# Shaping a nanobody against an Archangium SMI1/KNR4 protein

A lysine stands on a helix of the target, a positive charge among alanines, tyrosines and an aspartate. The starting nanobody meets it with a salt bridge, a hydrogen bond to its backbone and an aromatic ring. The target is an SMI1/KNR4 family protein from Archangium, possibly just one domain of it.

Target sequence: MSVSIEDSYAPLSPRQLEEAESRLAIELPQEYRAFLLAHNGGRPSPDAFQMEGRWEMVDRFLGIHEGEHDNLLDYVKAYAGRLPAELLPIAHDAFGNLICLAVRGPEHGGVYFWDHEWEAGRGEPPGYDNVTCVAESLDAFLASMSALPDEEDVPA

Starting nanobody: EVQLQASGGGLVQAGGSLRLSCAASGSTSNINFMAWYRQSPGKERELVAKSNGVTSNYADSVKGRFTISNDAAKNTVDLQMNSLKPEDTAVYYCNAELVEISGGSIRFEDVWGQGTQVTVSS

Modelled complex:
Amino acid sequence: MSVSIEDSYAPLSPRQLEEAESRLAIELPQEYRAFLLAHNGGRPSPDAFQMEGRWEMVDRFLGIHEGEHDNLLDYVKAYAGRLPAELLPIAHDAFGNLICLAVRGPEHGGVYFWDHEWEAGRGEPPGYDNVTCVAESLDAFLASMSALPDEEDVPA
Amino acid sequence: EVQLQASGGGLVQAGGSLRLSCAASGSTSNINFMAWYRQSPGKERELVAKSNGVTSNYADSVKGRFTISNDAAKNTVDLQMNSLKPEDTAVYYCNAELVEISGGSIRFEDVWGQGTQVTVSS
């Protein structure tokens, strides 16, 4: 089943997306441009994915808008120098971790999980020790998403 | 609370050099970038250079002449200004950008130091 996106921010025009790309000084991968034009951020449903044998969840995809929540340009600004230069944050979980898209280099288009618990020290260059590949493309990532297994309580 | 202590500045002949220094104290863990801005009479304050110890950005008018050095461990930022021109005359301000990330919300705040005058004579 395809992933649906709920509570997206106001729809983007192609012109608004071009303005955002100019501010970021980045040419976004075509899959991500298409995603943003279809869904300007929001909550995925289903929202879970597997990584290295464990379940992780996306809380919200980032959007382009003027507010303080889930704001793509604000995230790029706040995490500048904390993420490897090739990675763009595109979503977050509830625990401060990021889902990122590679926008430069040979891994262009791949989707990565950035674990905040293992972030490099302040003032140290960011590395890849806390980064895990979770999909080869955004479309592959979305196709991999599912609900968490449902564990019912045992009746008394 | 973050406080900024700036030093340096003064009068120099065109083609000369100056070094500005700024140190941050207090609750410095939330510092995202440290920067130098300048303001000439009758003009708006403008960014000169900023750095977080990993990346640095410069205004086009100073590229190749000015160098920002950020020491994140000491929370200091210095601005080495070479090949100074009369148009570099301004009051220079040290700035720290603070960032707070909570529940998907991001809030930015600026802290400013005292201005220091740089005057470049012909």

All structures and binding outcomes here are computed, not measured. Residues are numbered sequentially along each chain, without an antibody numbering scheme.

That lysine is the target's Lys77, paired with Glu97 of the binder. The binder's CDR3 loop covers the helix from Asp74 to Tyr79 and the target loop from Glu68 to Asp70, while CDR1 and CDR2 gather around the target's Lys77, Ala80 and Gly81. Each variant makes one edit to the working design, the best so far, and is compared with it.

## 1. Gly103Pro

The binder's Gly103, in CDR3, only grazes the target's His69. What happens when this flexible residue becomes proline?

Prediction: The edit is predicted to strengthen binding, and it enters the working design. Pro103 packs against the target's Ala94 and Phe95. Elsewhere, binder Val54 reaches target Gly123, and target His69 trades contact with binder Ser105 for a hydrogen bond to the Gly104 backbone. Proline probably helps by covering a nonpolar patch and stiffening the loop.

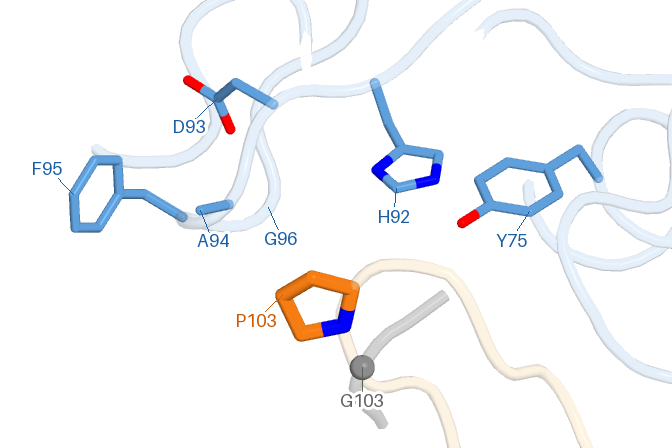
Gly103Pro near the target's Tyr75, His92, Ala94 and Phe95, with the old side chain gray, the new one orange and target residues blue. Throughout, dashed lines are the polar contacts of just the one model drawn; the text follows the consensus of the predictions, so the two can differ.

## 2. Ser105His

Further along CDR3, Ser105 hydrogen-bonds to the target's Glu68. How does a histidine fare in its place?

Prediction: Predicted binding is improved, so His105 is carried forward. It keeps the hydrogen bond and also lies against the target's Glu68 and His69. That added surface seems to outweigh two losses: the bond from binder Gly104 to His69, and a salt bridge from binder Arg107 to Glu68.

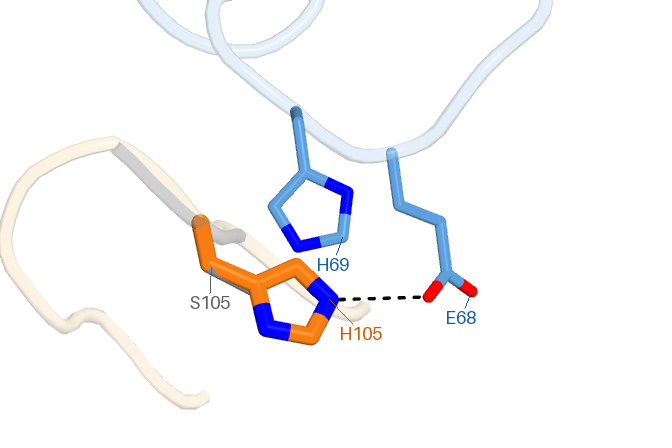
Ser105His beside the target's Glu68 and His69.

## 3. His105Tyr

The binder's His105 now both bonds to Glu68 and packs against the target loop. What does a different ring, tyrosine, do here?

Prediction: Predicted binding is essentially unchanged, and histidine stays. Tyr105 rests on the target's Glu68 and His69 without the hydrogen bond. This suggests that ring packing can do the job alone, with the larger ring perhaps making up for the bond.

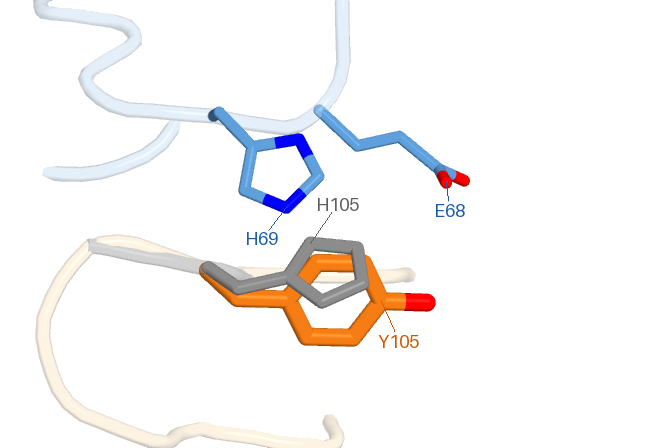
His105Tyr next to the target's Glu68 and His69.

## 4. Thr28Ile

In CDR1, Thr28 just brushes the target's Arg122. Does a larger, nonpolar isoleucine change anything?

Prediction: The calculation has no real preference, so Thr28 remains. Isoleucine makes the same glancing contact, and the position is probably too peripheral to matter. The salt bridge from binder Arg107 to target Glu68 reappears, with no evident benefit.

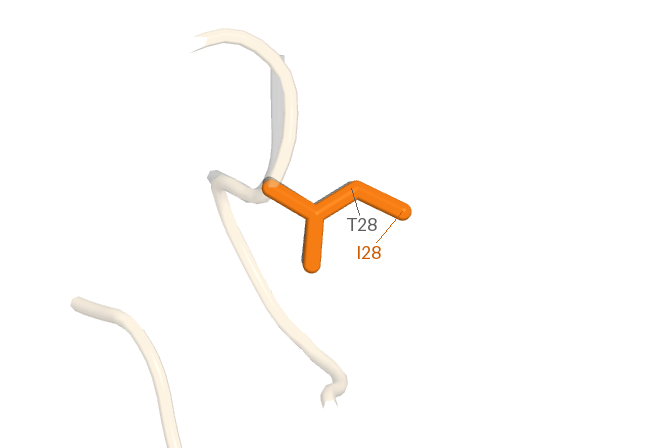
Thr28Ile, with no target residue near enough to be drawn.

## 5. Gly104Tyr

The backbone of Gly104, in CDR3, hydrogen-bonds to the backbone of the target's Asp70 and also to its Tyr75. What follows from placing a tyrosine here?

Prediction: The edit is predicted to destabilize the complex severely and is discarded. The model finds no reliable binding arrangement, so the new contacts cannot be described. A likely cause is that a backbone lying this close to the target leaves little space for a side chain.

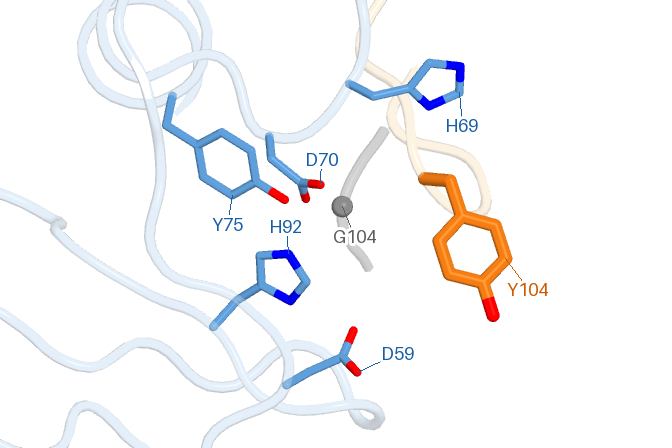
Gly104Tyr among the target's Asp59, His69, Asp70, Tyr75 and His92.

## 6. Arg107Thr

Arg107 of CDR3 leans on the target's Glu68. What is the effect of a short, neutral threonine?

Prediction: Predicted binding holds about level, and the working design keeps arginine. Thr107 still touches Glu68, so a positive charge appears unnecessary here, even beside an acidic partner.

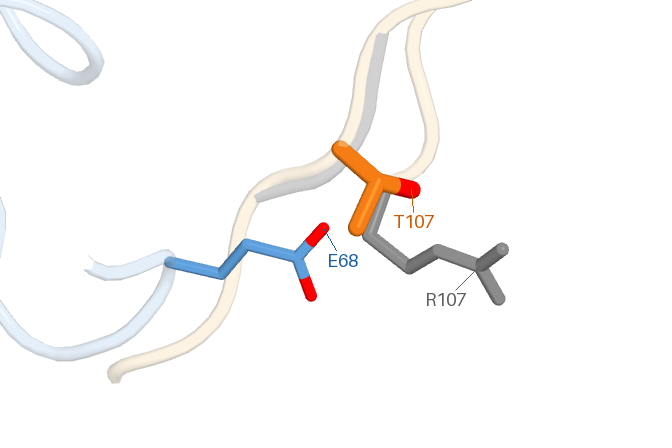
Arg107Thr beside the target's Glu68.

## 7. Ser29Tyr

In the working design, Ser29 of CDR1 makes only a faint contact with the target's Arg122. What does a tyrosine make of this position?

Prediction: The edit is predicted to have little effect on binding and is not kept. An aromatic ring can stack against arginine, but Tyr29 makes no lasting contact with the target. There seems to be little to gain or lose at this edge.

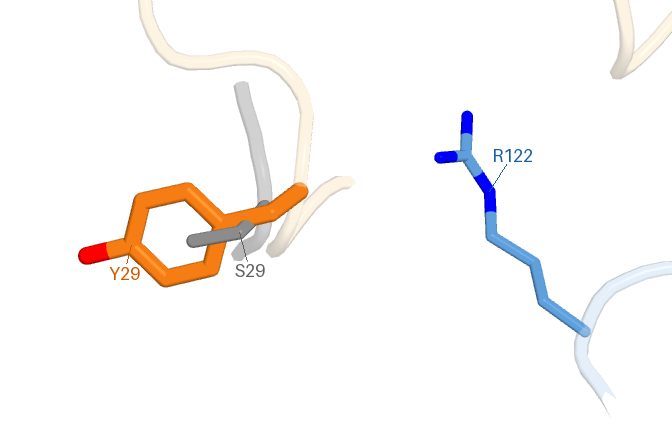
Ser29Tyr with the target's Arg122.

## 8. Thr55Ile

Thr55, in CDR2, skims the target's Gly81. How does isoleucine, also branched but wholly nonpolar, compare?

Prediction: This variant is favored by the calculation and becomes the working design. Ile55 packs on the target's Ala80, joining the binder's Phe33. Alanine's methyl group offers nothing to a hydroxyl, so a longer hydrocarbon side chain is plausibly the better partner.

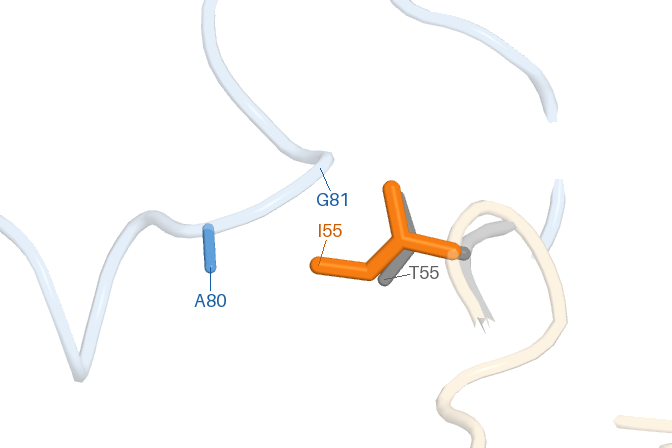
Thr55Ile near the target's Ala80 and Gly81.

## 9. Asn52Leu

Also in CDR2, Asn52 hydrogen-bonds to the backbone of the target's Ala80. What happens with leucine, similar in size but nonpolar?

Prediction: Predicted binding is sharply reduced, and Asn52 stays. Leucine touches Ala80 but cannot make the hydrogen bond. The binder's Phe33 also loses Ala80, and its Val54 loses the target's Gly81 and Gly123. The asparagine probably anchors this region, holding nearby side chains where they can pack.

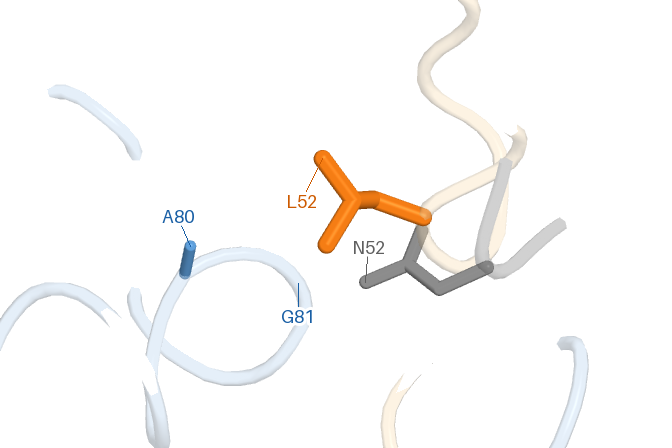
Asn52Leu beside the target's Ala80 and Gly81.

## 10. Ser56Thr

Ser56 of CDR2 has no persistent contact with the target. Does the extra methyl group of threonine matter?

Prediction: The calculation rates the two about equally, leaving serine in place. Thr56 does not engage the target either, which likely explains the result. The neighboring Ile55 picks up contact with the target's Gly81, to no clear effect.

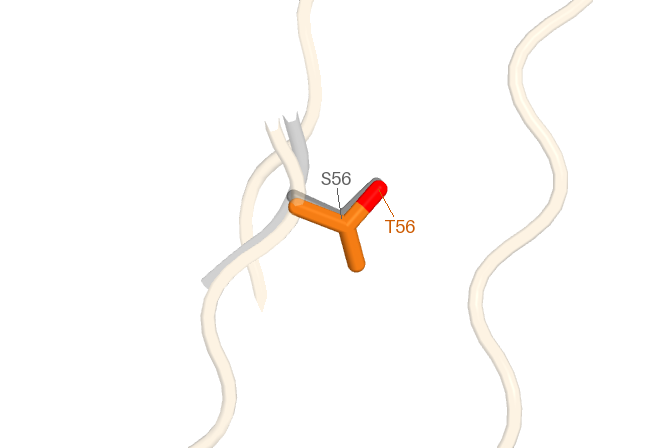
Ser56Thr, with no target residue within drawing range.

## 11. Ile55Lys

The binder's Ile55 rests on the target's Ala80. What does a long, charged lysine do there?

Prediction: The edit is predicted to weaken binding greatly, so isoleucine is retained. Lys55 finds no stable partner on the target. Its charge presumably favors water over the small nonpolar surface that isoleucine covers, though one lost contact may not explain so large a drop.

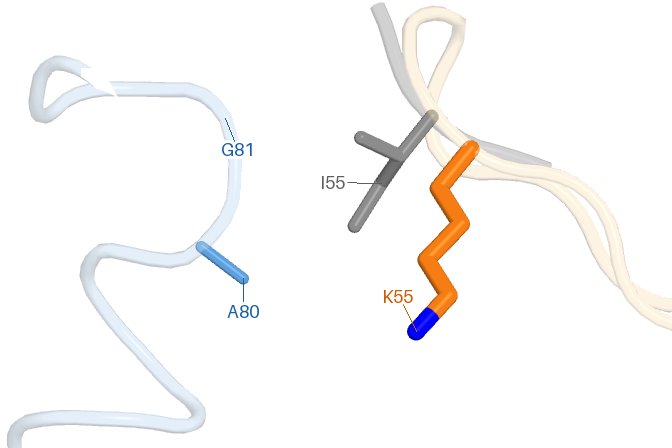
Ile55Lys with the target's Ala80 and Gly81.

## 12. Ile31Lys

In CDR1, Ile31 lightly touches the target's Arg122. How does lysine fare at this position?

Prediction: This variant is disfavored by the calculation and set aside. Lys31 lies against the target's Arg82, bringing two positive charges together, which may be the cost. Other contacts shift too. The binder's Asn30 and Ile55 gain the target's Arg122 and Gly81, respectively, while its Val54 loses Gly123 and its framework Asn75 loses a hydrogen bond to Arg122.

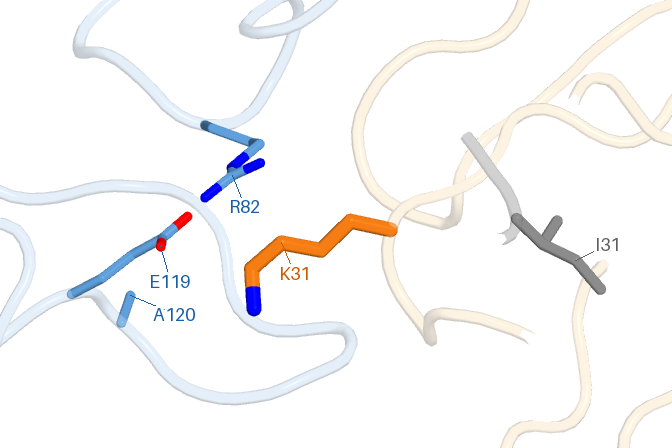
Ile31Lys, with the old binder laid onto the new pose, near the target's Arg82, Glu119 and Ala120.

## 13. Gly104Ala

The binder's Gly104 bonds through its backbone to the target's Asp70 and Tyr75. What about alanine, which adds only a methyl group?

Prediction: Predicted binding is reduced, though less than with tyrosine, and glycine stays. Ala104 keeps the bond to Asp70 but loses the one to Tyr75. Even a methyl group may crowd the site or resist a backbone shape that glycine adopts easily.

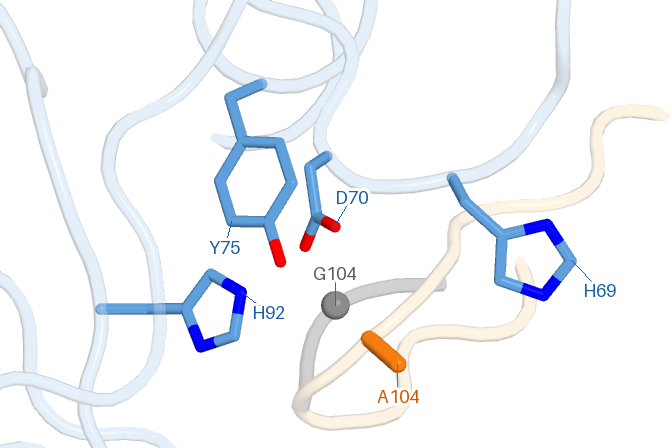
Gly104Ala among the target's His69, Asp70, Tyr75 and His92.

## 14. Phe108Tyr

Phe108 of CDR3 lies across Asp74, Lys77 and Ala78 on the target helix. What does adding a hydroxyl to its ring do?

Prediction: The edit is predicted to destabilize the complex and is not adopted. Tyr108 stays on Lys77 and hydrogen-bonds to the Ala78 backbone, but no longer packs on Asp74 or Ala78. The binder's Phe33 also loses the target's Ala80. The new bond apparently fails to repay the lost packing.

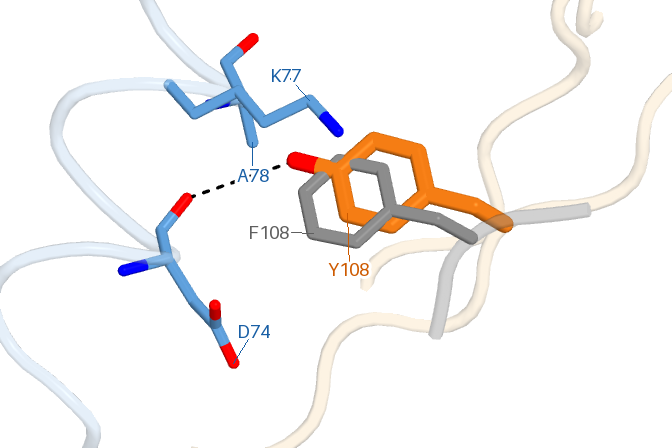
Phe108Tyr against the target's Asp74, Lys77 and Ala78.

## 15. Gly104Gln

The binder's Gly104 still holds both backbone bonds, to the target's Asp70 and Tyr75. How does a flexible, polar glutamine behave here?

Prediction: The calculation disfavors glutamine, and the working design is unaltered. As with alanine, only the Asp70 bond survives. The binder's Pro103 gains a backbone hydrogen bond to the target's His92 but leaves Phe95, and binder His105 loses its bond to target Glu68. Any side chain here seems to disturb how the loop sits.

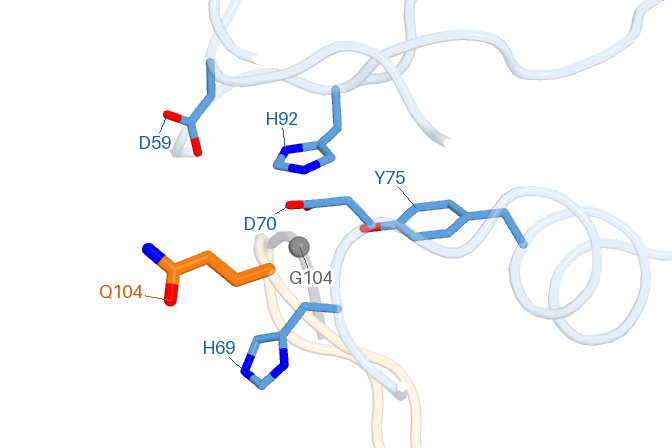
Gly104Gln among the target's Asp59, His69, Asp70, Tyr75 and His92.

## 16. Phe108Leu

The ring of the binder's Phe108 spans the target's Asp74, Lys77 and Ala78. How does leucine, nonpolar but smaller, compare?

Prediction: Leucine is predicted to weaken binding, so Phe108 remains. Leu108 reaches Asp74 and Lys77 but misses Ala78. Farther away, binder Ile55 gains target Gly81, and binder Asn75 loses its bond to target Arg122. Tyrosine also gives up packing on Ala78, which suggests that phenylalanine's full coverage of the helix is what counts.

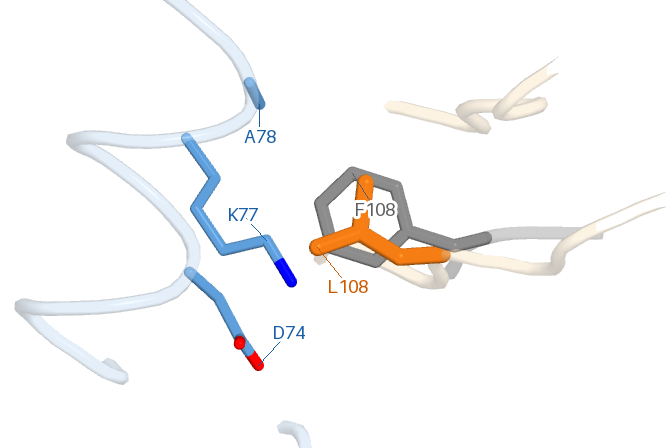
Phe108Leu beside the target's Asp74, Lys77 and Ala78.

## 17. Asn32Ile

Asn32, in CDR1, hydrogen-bonds to the backbone of the target's Lys77. What happens when it becomes isoleucine?

Prediction: Predicted binding is reduced, and the asparagine is kept. Ile32 only grazes Lys77 and Ala78. The binder's Val54 also loses the target's Gly123, and its Asn75 loses the bond to Arg122. As at position 52, a nonpolar side chain probably leaves a target backbone group without its partner.

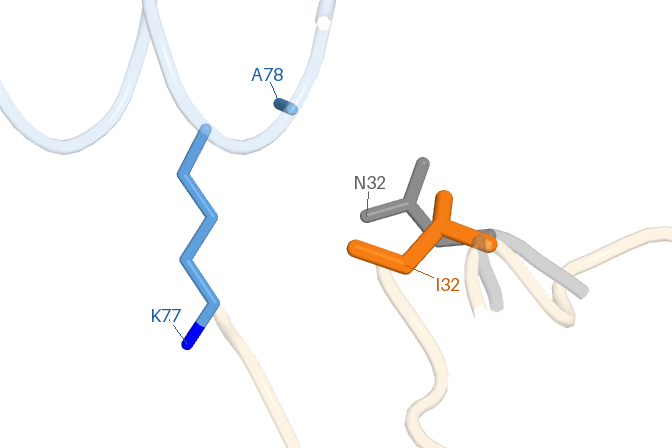
Asn32Ile near the target's Lys77 and Ala78.

## What this target wants from a binder

The best design carries Gly103Pro, Ser105His and Thr55Ile. It is predicted to bind far more strongly than the starting nanobody, and its interface is modeled with confidence.

Final nanobody: EVQLQASGGGLVQAGGSLRLSCAASGSTSNINFMAWYRQSPGKERELVAKSNGVISNYADSVKGRFTISNDAAKNTVDLQMNSLKPEDTAVYYCNAELVEISPGHIRFEDVWGQGTQVTVSS

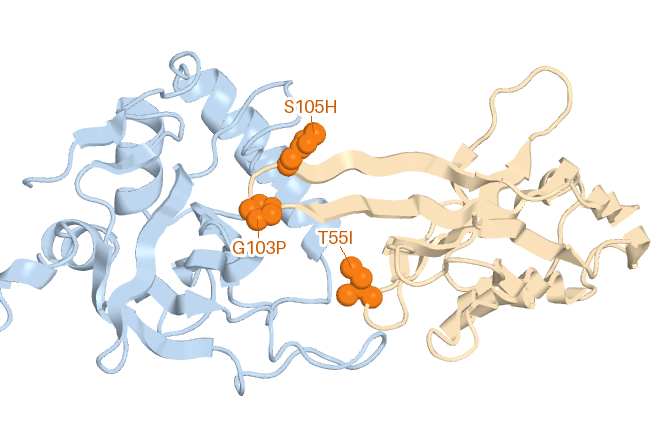
The whole final complex, with the target pale blue, the binder pale orange and the side chains that differ from the start as orange spheres.

In CDR3, the predictions favor proline at 103 against the target's Ala94 and Phe95, and glycine at 104 for its backbone bonds to Asp70 and Tyr75. They favor a ring at 105, histidine or tyrosine, against Glu68 and His69, and phenylalanine at 108 across the helix. The binder's Ile101 and Ile106 also pack on that helix, and its Glu97 pairs with Lys77, although no variant tests these three.

In CDR1 and CDR2, the predictions favor asparagines at 32 and 52, which bond to the target backbone at Lys77 and Ala80, and a nonpolar isoleucine at 55 to cover Ala80. Binder positions 28, 29, 56 and 107 appear indifferent to the edits tried.

The calculation argues against adding a side chain at 104, making either asparagine nonpolar, shrinking Phe108 or giving it a hydroxyl, and placing lysine at 31 or 55. Overall, it favors added packing that leaves the hydrogen bonds to the target's backbone intact.